# Fitting an Antibody to Dihydroneopterin Aldolase

Target, dihydroneopterin aldolase from Gammaproteobacteria: MAEPRSYHCGSAKMAHDGTPGGEPVNNAGRITVSRLEIDTIVGAYARERKVLQTIYLDLDIDYDFGPPAASDDLTAAVDYHHLSNQLTRYIQDQQFELLETLTVSSSAFLLEHYPSIRGLTITVHKPSALGSAEQVSASFSQSAT
Starting binder, an antibody Fv with heavy and light variable domains: VH: DVQLQESGPSLVKPSQTLSLTCSVTGDSSTGRIYSWIRKFPGNRLEYMGYVLGEVAAIYNPSLKSRISITRDTSKNQYYLDLNSVTTEDTATYYCANRLLEYWGQGTLVTVSA VL: DIVLTQSPATLSVTPGNSVSLSCRASQSVTEFFHWYQQKSHESPRLLIKYISELNSGIPSRFSGSGSGTDFTLSINSVETEDFGMYFCQQAFMLPYTFGGGTKLEIK

Co-folded model of the target and the binder:
Amino acid sequence: MAEPRSYHCGSAKMAHDGTPGGEPVNNAGRITVSRLEIDTIVGAYARERKVLQTIYLDLDIDYDFGPPAASDDLTAAVDYHHLSNQLTRYIQDQQFELLETLTVSSSAFLLEHYPSIRGLTITVHKPSALGSAEQVSASFSQSAT
Amino acid sequence: DVQLQESGPSLVKPSQTLSLTCSVTGDSSTGRIYSWIRKFPGNRLEYMGYVLGEVAAIYNPSLKSRISITRDTSKNQYYLDLNSVTTEDTATYYCANRLLEYWGQGTLVTVSA
Amino acid sequence: DIVLTQSPATLSVTPGNSVSLSCRASQSVTEFFHWYQQKSHESPRLLIKYISELNSGIPSRFSGSGSGTDFTLSINSVETEDFGMYFCQQAFMLPYTFGGGTKLEIK
Repeated sequence: MAEPRSYHCGSAKMAHDGTPGGEPVNNAGRITVSRLEIDTIVGAYARERKVLQTIYLDLDIDYDFGPPAASDDLTAAVDYHHLSNQLTRYIQDQQFELLETLTVSSSAFLLEHYPSIRGLTITVHKPSALGSAEQVSASFSQSAT
Repeated sequence: DVQLQESGPSLVKPSQTLSLTCSVTGDSSTGRIYSWIRKFPGNRLEYMGYVLGEVAAIYNPSLKSRISITRDTSKNQYYLDLNSVTTEDTATYYCANRLLEYWGQGTLVTVSA
Repeated sequence: DIVLTQSPATLSVTPGNSVSLSCRASQSVTEFFHWYQQKSHESPRLLIKYISELNSGIPSRFSGSGSGTDFTLSINSVETEDFGMYFCQQAFMLPYTFGGGTKLEIK
């Protein structure tokens, strides 16, 4: 369990600011959240509107690591714990029918509320109960550049 | 400073398409989401929808069959098209950036025979 | 749609006094809740974002509080430039929605 006020994100060992003799480094980095588990109503069929399904999200979040690496301060970083919790709540409350809408709308939600994000990829994996495929996936990428 | 400005006709006849342009100037490092909002007589605000980047738009469901929001990146402009208007579409139309931090001046569009 | 109900509809105040404006959401909007001000003949401007965070350039006499479904905008020592309309907004569930507004007017 991480304490909110002094939490160090998982990228603390990736600091670039120690490059000897070089020009200032633009620390464009990536945080990956792998297999974020969400129990939610999702899908377009009537049976899906009544039963929770477990889906899994992979998030690639690109942003400038320079400020957080310089200060080692969570307030300068994208708080992936807060982001993951709010995204989970968002998806659960929206109860999307289509995975395409889920990925696009979730990307807009994150870019709206986490302005330091420079690039974002959301992939959703939806295991199938029908037996004809292990899962269906949708992926959406958006750059803020 | 980011500045937004709406332009388009002030009078549109019922059943026609209302078309507006939002022109954006200034540095907008956070400006990948651009929105349209309208204010009806009587001070009711309605969020109409947004465009995200170059390929995606999400609309208020109440307008979904009539609305289109598009973007021309070479001109730094984005557009609102609202089809089949009625007098109930009379409103001041605003464009805005992310978080609705900056709003255009607004343009009053009257729908009248 | 999430309905935001603002009260009172009109609030009359003498400059120098303090006021509070209320906004209630029909369901939780978590922290994705904002306040806007619109003066006569002007566009709306963002006052307070995420319940309590003052937007850049907004005087410290403005403050926001609340959680989940009940939110308050407070103005300490109202000044003459503060008169106008105030709107709350939720930015959690699509479609985003606004409250009906509170008119702040001189007594």

## The site and the two chains

The target is an enzyme of folate biosynthesis. No laboratory measurements are used here; structures and binding outcomes alike are computed predictions. Residues are numbered sequentially along each chain, not by an antibody scheme.

In the starting model, the heavy chain covers a largely nonpolar patch of the target: Val104, Ala108 and Leu111 from a helix, and Phe140 from a strand. Heavy Arg32 reaches the strand end near Ser143 and Thr145, and heavy Arg98 sits by Glu112 and Pro115. The light chain covers a more polar helical surface, with His82, Gln86, Arg89, Tyr90, Asp93 and His113, plus the ring of Phe109. Each variant below is compared with the incumbent, the best design so far.

## CDR-H2 and its neighbors

Could heavy Tyr50→Ser, heavy Leu52→Ala and light Tyr50→Gly together boost the binder's affinity for the target? No, they are predicted to reduce it by a large margin, so the starting design remains the incumbent. Heavy Tyr50 packs against target Ala108, and Ser50 touches nothing steadily. Leu52 covers Ala108, Phe140 and Gln142, while Ala52 keeps only Ala108. Light Tyr50 hydrogen-bonds to His113 and packs against it; Gly50 does neither. The pose also shifts, and heavy Ile33 loses Ala108. The likely problem is lost nonpolar and aromatic surface, though the three swaps can't be told apart.

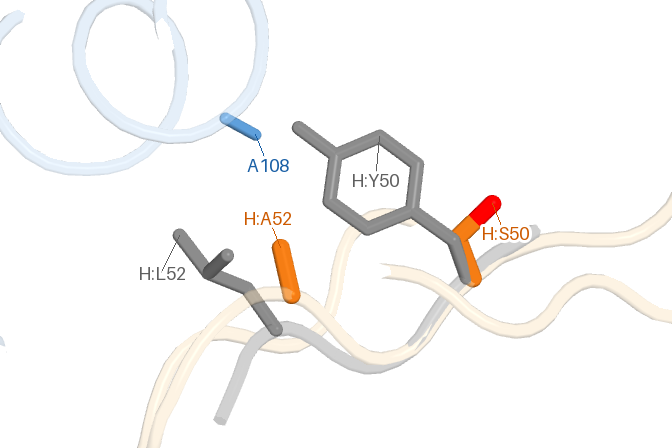
Heavy Tyr50→Ser and Leu52→Ala near target Ala108, with the old binder laid onto the new pose; old side chains are gray, new ones orange and the target's residue blue. The close-ups each come from a single predicted structure, whose polar contacts are dashed; the discussion ignores those that don't recur across predictions.

Give me a call on heavy Ala56→Phe, heavy Arg98→Gln and light Ile51→Thr: keep, cut, or indifferent? Keep; predicted binding improves, and all three swaps enter the incumbent. Ala56 touches only target Phe140, whereas Phe56 packs against both Val104 and Phe140. Arg98 hydrogen-bonds to the backbone of Glu112 and packs against Glu112 and Pro115. Gln98 hydrogen-bonds to the backbones of Leu111 and Glu112, giving up Pro115. Light residue 51 has no steady contact before or after, and heavy Ile58 loses Val104. A large aromatic side chain plausibly suits this nonpolar patch, but the swaps arrive together and the credit stays shared.

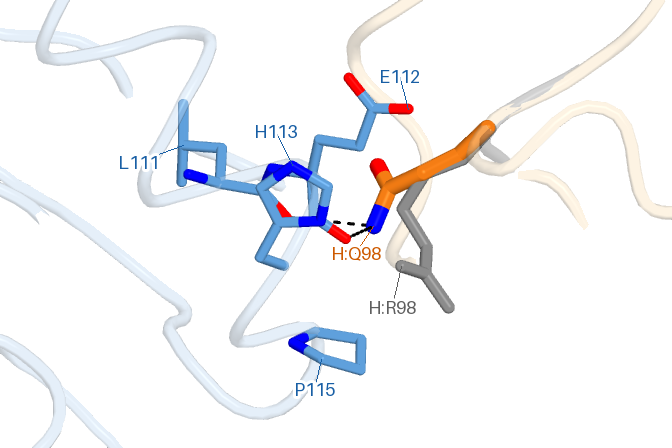
Heavy Arg98→Gln, with target Leu111, Glu112, His113 and Pro115.

## The tip of CDR-L3

Does light Met93→Leu do anything to binding at all? Yes, the prediction is that it strengthens it, and Leu93 joins the incumbent. Met93 packs against target Asp93 and Gln94; Leu93 keeps both and adds Tyr90. This swap stands alone, so the predicted gain belongs to it. The extra nonpolar contact with the tyrosine is a reasonable explanation.

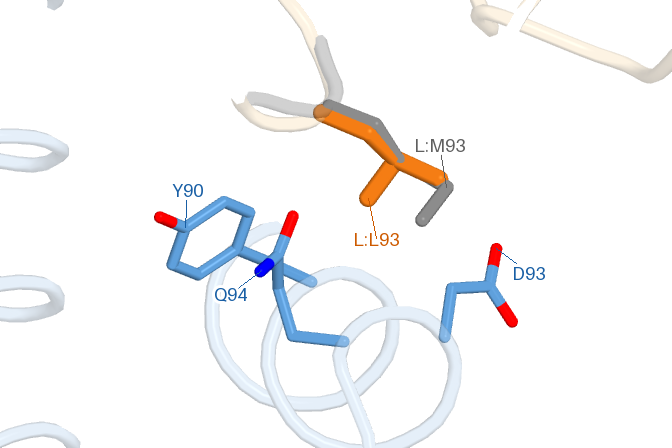
Light Met93→Leu, with target Tyr90, Asp93 and Gln94.

Claim: the variant with light Phe92→Pro and light Leu93→Val binds the target about as well as the incumbent. True or false? False; it is predicted to bind far worse, and the incumbent stands. Phe92 packs against target Arg89, Tyr90, Asp93 and Phe109, and Leu93 against Tyr90, Asp93 and Gln94. The model can't place the variant reliably, so its new contacts can't be read. Losing the aromatic ring at 92 probably hurts, but the pair doesn't show how much each swap costs.

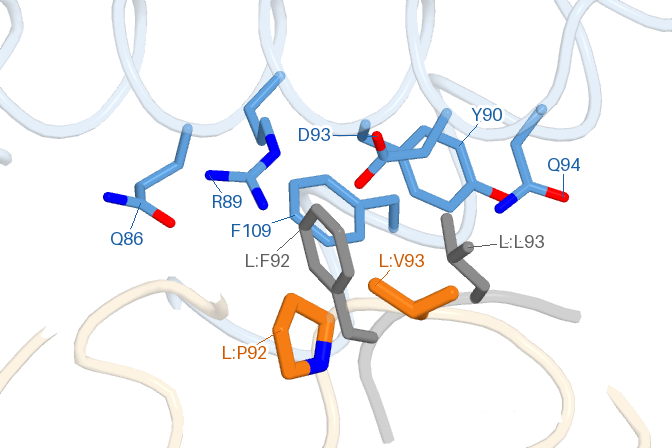
Light Phe92→Pro and Leu93→Val, with target Gln86, Arg89, Tyr90, Asp93, Gln94 and Phe109.

If heavy Leu52→Val, heavy Glu101→Asp and light Phe92→Tyr were adopted, would they be worth keeping? No, predicted binding declines with them, and none is carried forward. Heavy Leu52 packs against target Ala108, Phe140 and Gln142; Val52 holds only Gln142. Residue 101 has no steady contact either way. Light Tyr92 still packs against Tyr90, Asp93 and Phe109, and it gains hydrogen bonds to Asp93 and to the backbone of Arg89. Those polar gains apparently don't repay the nonpolar contact lost by the smaller valine, although the swaps aren't separated.

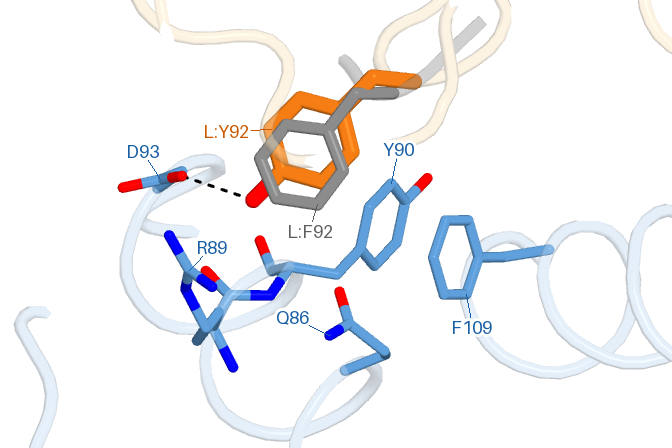
Light Phe92→Tyr, with target Gln86, Arg89, Tyr90, Asp93 and Phe109.

Would light Phe92→Asp with light Leu93→Asn tighten or loosen the grip on the target? Loosen it, by a large predicted margin, so the incumbent keeps Phe92 and Leu93. Those two side chains rest on target Arg89, Tyr90, Asp93, Gln94 and Phe109. The variant has no dependable placement, so nothing can be said of its new contacts. A likely reason is that polar side chains, one of them negatively charged near target Asp93, replace two nonpolar ones.

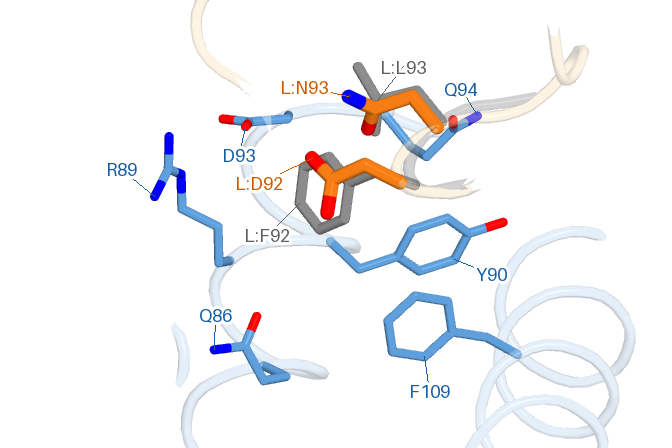
Light Phe92→Asp and Leu93→Asn, laid onto the earlier design's pose, with target Gln86, Arg89, Tyr90, Asp93, Gln94 and Phe109.

## Where CDR-H3 meets CDR-L3

Could heavy Leu99→Ala and light Leu94→Phe raise the binder's affinity for the target? No, binding is predicted to stay about level, and neither swap is adopted. The backbone of heavy Leu99 hydrogen-bonds to target Glu112; Ala99 only grazes that residue. Light Leu94 brushes Tyr90, Gln94 and Ser105, while Phe94 gains a backbone hydrogen bond to Gln94. Elsewhere, heavy Ile58 gains Val104, but Leu52 loses Ala108, and Arg32 and Gln98 lose hydrogen bonds to the backbones of Leu111 and Glu112 respectively. Gains and losses may simply offset.

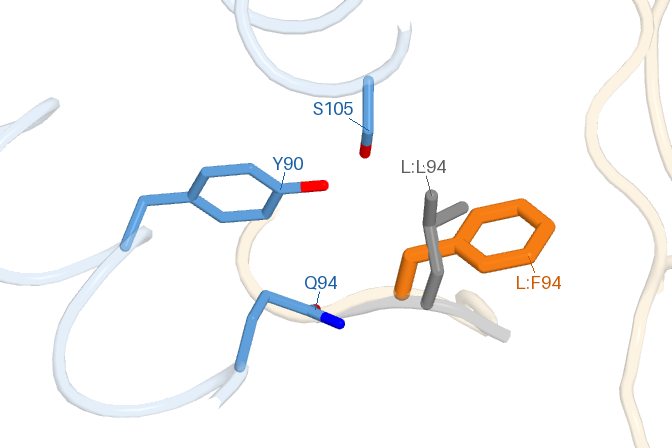
Light Leu94→Phe, with target Tyr90, Gln94 and Ser105.

Give me a call on light Glu53→Ala and light Tyr96→Asp: keep, cut, or indifferent? Cut; predicted binding worsens greatly, and the incumbent is unchanged. Glu53 makes only slight contact with target Arg5. Tyr96 does more, hydrogen-bonding to Glu112 and packing against it. The variant can't be placed with confidence. One plausible cause is repulsion between a negative Asp96 and the negative Glu112, though Glu53→Ala comes along too.

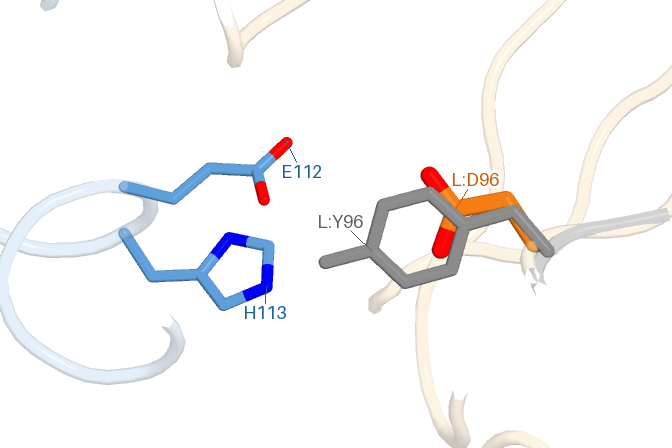
Light Tyr96→Asp, laid onto the earlier design's pose, with target Glu112 and His113.

Does pairing heavy Thr30→Ser with light Leu93→Arg do anything to binding? Yes, it is expected to weaken it, so both swaps are dropped. Heavy Thr30 grazes target Ser143 and Thr145, and Ser30 grazes Pro115 instead. Light Arg93 forms a salt bridge with Asp93 and packs against it, but loses Leu93's contacts with Tyr90 and Gln94. Light Gln27 also gains a hydrogen bond to Asp93. The opposite charges match well, yet that seems not to make up for the lost nonpolar contact.

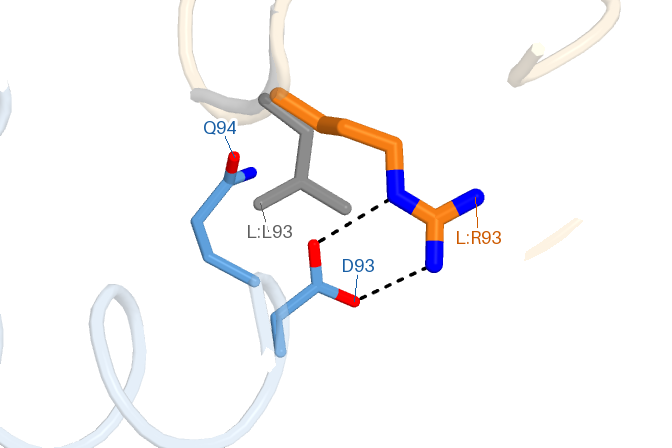
Light Leu93→Arg, with the old binder laid onto the new pose and target Asp93 and Gln94 drawn.

Claim: the variant with heavy Leu99→Phe, light Lys49→Leu and light Leu94→Arg matches the incumbent in binding. True or false? False; the variant is predicted to bind worse, and the incumbent holds. Phe99 packs against target Pro115 but gives up the backbone hydrogen bond to Glu112. Light residue 49 has no steady contact either way. Arg94 hydrogen-bonds to Tyr90 and Ser105 and forms a salt bridge with Glu112. Meanwhile the pose shifts: heavy Ile33 and Tyr50 lose Ala108, and Leu52 trades Phe140 for Leu111. Tyr50 gains a hydrogen bond to Glu112, and Arg32 one to the backbone of Tyr114. The new polar contacts perhaps cost too much of the nonpolar packing.

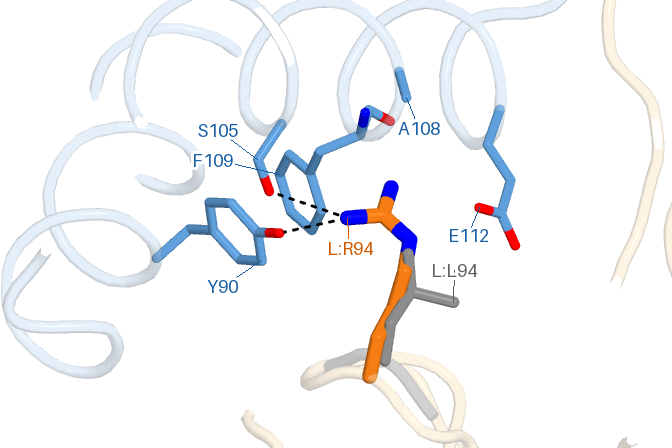
Light Leu94→Arg, with the old binder laid onto the new pose and target Tyr90, Ser105, Ala108, Phe109 and Glu112 drawn.

## CDR-H1 and the base of CDR-H3

If heavy Ser29→Ile were adopted, would it be worth keeping? No, predicted binding falls sharply with it, and Ser29 stays. Neither side chain touches the target steadily. The changes are nearby: heavy Arg32 loses its hydrogen bonds to the backbones of target Leu111 and Ile117, while Leu99 gains packing against Glu112. Arg32's losses may contribute, but the contacts don't fully explain so large a drop.

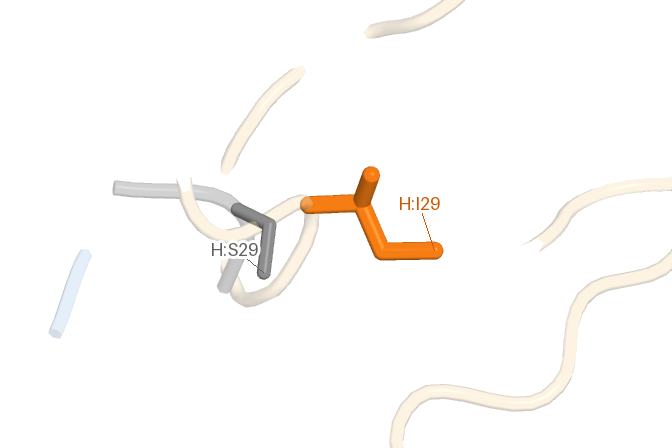
Heavy Ser29→Ile, with no target residue close enough to be drawn.

Would heavy Thr30→Ser with heavy Gln98→Leu tighten or loosen the grip? Loosen it, and by a lot, according to the prediction; the incumbent keeps both original residues. Residue 30 makes only slight contact in either form, moving from target Ser143 and Thr145 to Ala144 and Thr145. Gln98 hydrogen-bonds to the backbones of Leu111 and Glu112 and packs against Glu112. Leu98 keeps only the packing. Its nonpolar side chain can't form hydrogen bonds, which likely matters here, though Thr30→Ser may share the cost.

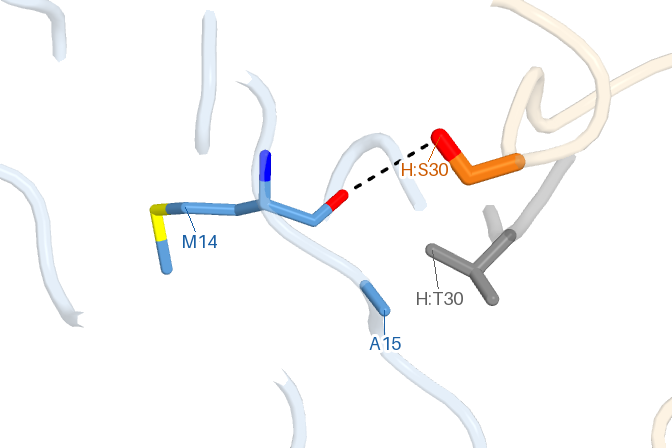
Heavy Thr30→Ser, with the old binder laid onto the new pose and target Met14 and Ala15 drawn.

## The inner end of CDR-L3

Could light Leu94→Phe and light Tyr96→Lys boost affinity for the target? Yes, they likely do, and both swaps join the incumbent. Phe94 replaces Leu94's slight contacts with a backbone hydrogen bond to target Gln94. Lys96 replaces Tyr96's hydrogen bond and packing with a salt bridge to Glu112. Heavy Ile58 regains Val104 and light Phe32 gains His82, while heavy Gln98 loses its hydrogen bond to the backbone of Glu112. A positive lysine plausibly suits the negative Glu112, but the two swaps aren't tested apart.

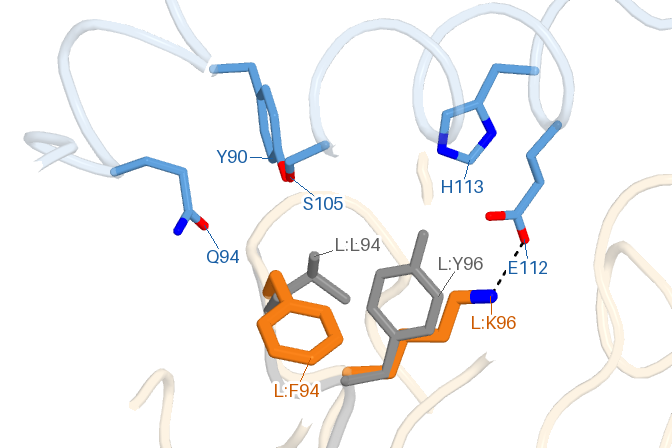
Light Leu94→Phe and Tyr96→Lys, with target Tyr90, Gln94, Ser105, Glu112 and His113.

## CDR-H1 and CDR-H2 at the nonpolar patch

Give me a call on heavy Arg32→Ser with light Leu93→Pro: keep, cut, or indifferent? Cut; binding is predicted to be far worse, and the incumbent stays put. Arg32 packs against target Leu111 and Ala144 and hydrogen-bonds to the backbone of Ile117. Ser32 keeps Ala144, adding a backbone-to-backbone hydrogen bond there, but loses the rest. Light Pro93 has no steady contact at all. On the heavy chain, Ile33 trades Ala108 for Leu111, Phe56 trades Phe140 for Ala108, Leu52 loses Phe140 and Gln98 gains Pro115. The smaller serine probably can't replace arginine's contacts, but the loss at light 93 is mixed in.

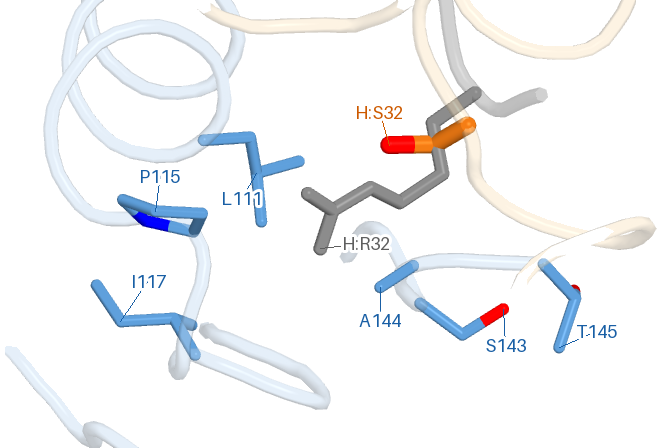
Heavy Arg32→Ser, with target Leu111, Pro115, Ile117, Ser143, Ala144 and Thr145.

Does heavy Ser29→Thr with heavy Leu52→Tyr do anything to binding? Yes, the prediction is that it weakens it, so neither is kept. Thr29 merely grazes target Ala144. Tyr52 keeps Leu52's contacts with Ala108, Phe140 and Gln142, adds packing against Val104, Ser107 and Leu111, and hydrogen-bonds to Ser107. Even so, heavy Ile58 loses Val104 and light Glu31 loses its hydrogen bond to Gln86. The bulkier tyrosine may crowd its surroundings, but the contact changes alone don't settle the matter.

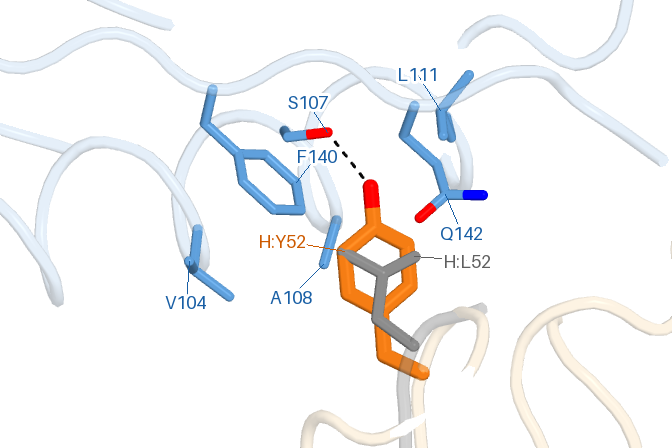
Heavy Leu52→Tyr, with target Val104, Ser107, Ala108, Leu111, Phe140 and Gln142.

Claim: the heavy Gly53→Ile variant and the incumbent bind the target about equally. True or false? False; the variant is predicted to bind worse, and Gly53 remains. Both residues only graze target Gln142, and no other contact changes. The contacts therefore leave the decline unexplained.

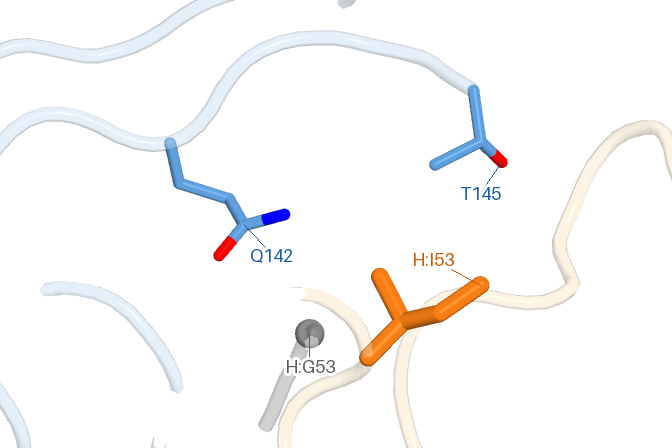
Heavy Gly53→Ile, with target Gln142 and Thr145.

## The complete interface

The last incumbent, carrying light Phe94 and Lys96, is the best design overall. Relative to the start it holds heavy Ala56→Phe and Arg98→Gln, and light Ile51→Thr, Met93→Leu, Leu94→Phe and Tyr96→Lys. It is predicted to bind far better than the starting design, and its modelled interface is confident.

Final design, heavy and light variable domains: VH: DVQLQESGPSLVKPSQTLSLTCSVTGDSSTGRIYSWIRKFPGNRLEYMGYVLGEVFAIYNPSLKSRISITRDTSKNQYYLDLNSVTTEDTATYYCANQLLEYWGQGTLVTVSA VL: DIVLTQSPATLSVTPGNSVSLSCRASQSVTEFFHWYQQKSHESPRLLIKYTSELNSGIPSRFSGSGSGTDFTLSINSVETEDFGMYFCQQAFLFPKTFGGGTKLEIK

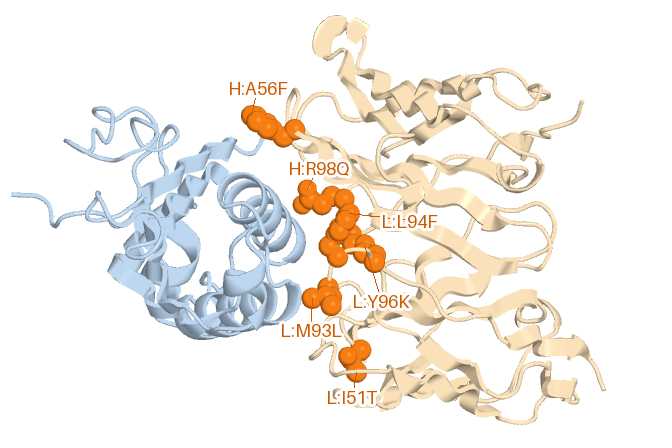
The whole final complex, with the target pale blue, the binder pale orange and the side chains that differ from the start shown as orange spheres.

## What this target wants from a binder

The predictions favor a heavy chain that fills the nonpolar patch around target Val104, Ala108 and Phe140. Tyr50, Leu52 and Phe56 do this in the final model. At 52, variants with alanine, valine or tyrosine all fare worse, always alongside other swaps, so leucine is the safer choice rather than a proven optimum. Around the patch, side chains that hydrogen-bond to the target's backbone look useful: Arg32 to Ile117, and Gln98 to Leu111. Serine at 32 and leucine at 98 both appear in much weaker variants.

On the light chain, the predictions favor an aromatic, nonpolar Phe92 over target Tyr90 and Phe109, and Leu93 beside Tyr90, Asp93 and Gln94. Leucine's edge over methionine at 93 is the clearest lesson, since that swap is tested alone. The other replacements at 92 and 93 all sit in weaker variants, even those offering a salt bridge or new hydrogen bonds. Near Glu112, a positive side chain at 96 looks suitable and a negative one risky, though both were tried with companions. Tyr50, which contacts His113, also seems worth keeping.

Finally, avoid assuming that a residue with little contact is free to change. Heavy Ser29→Ile and Gly53→Ile, each tested alone, are both predicted to weaken binding. Nor does adding contacts guarantee a gain, as the variant with Tyr52 shows.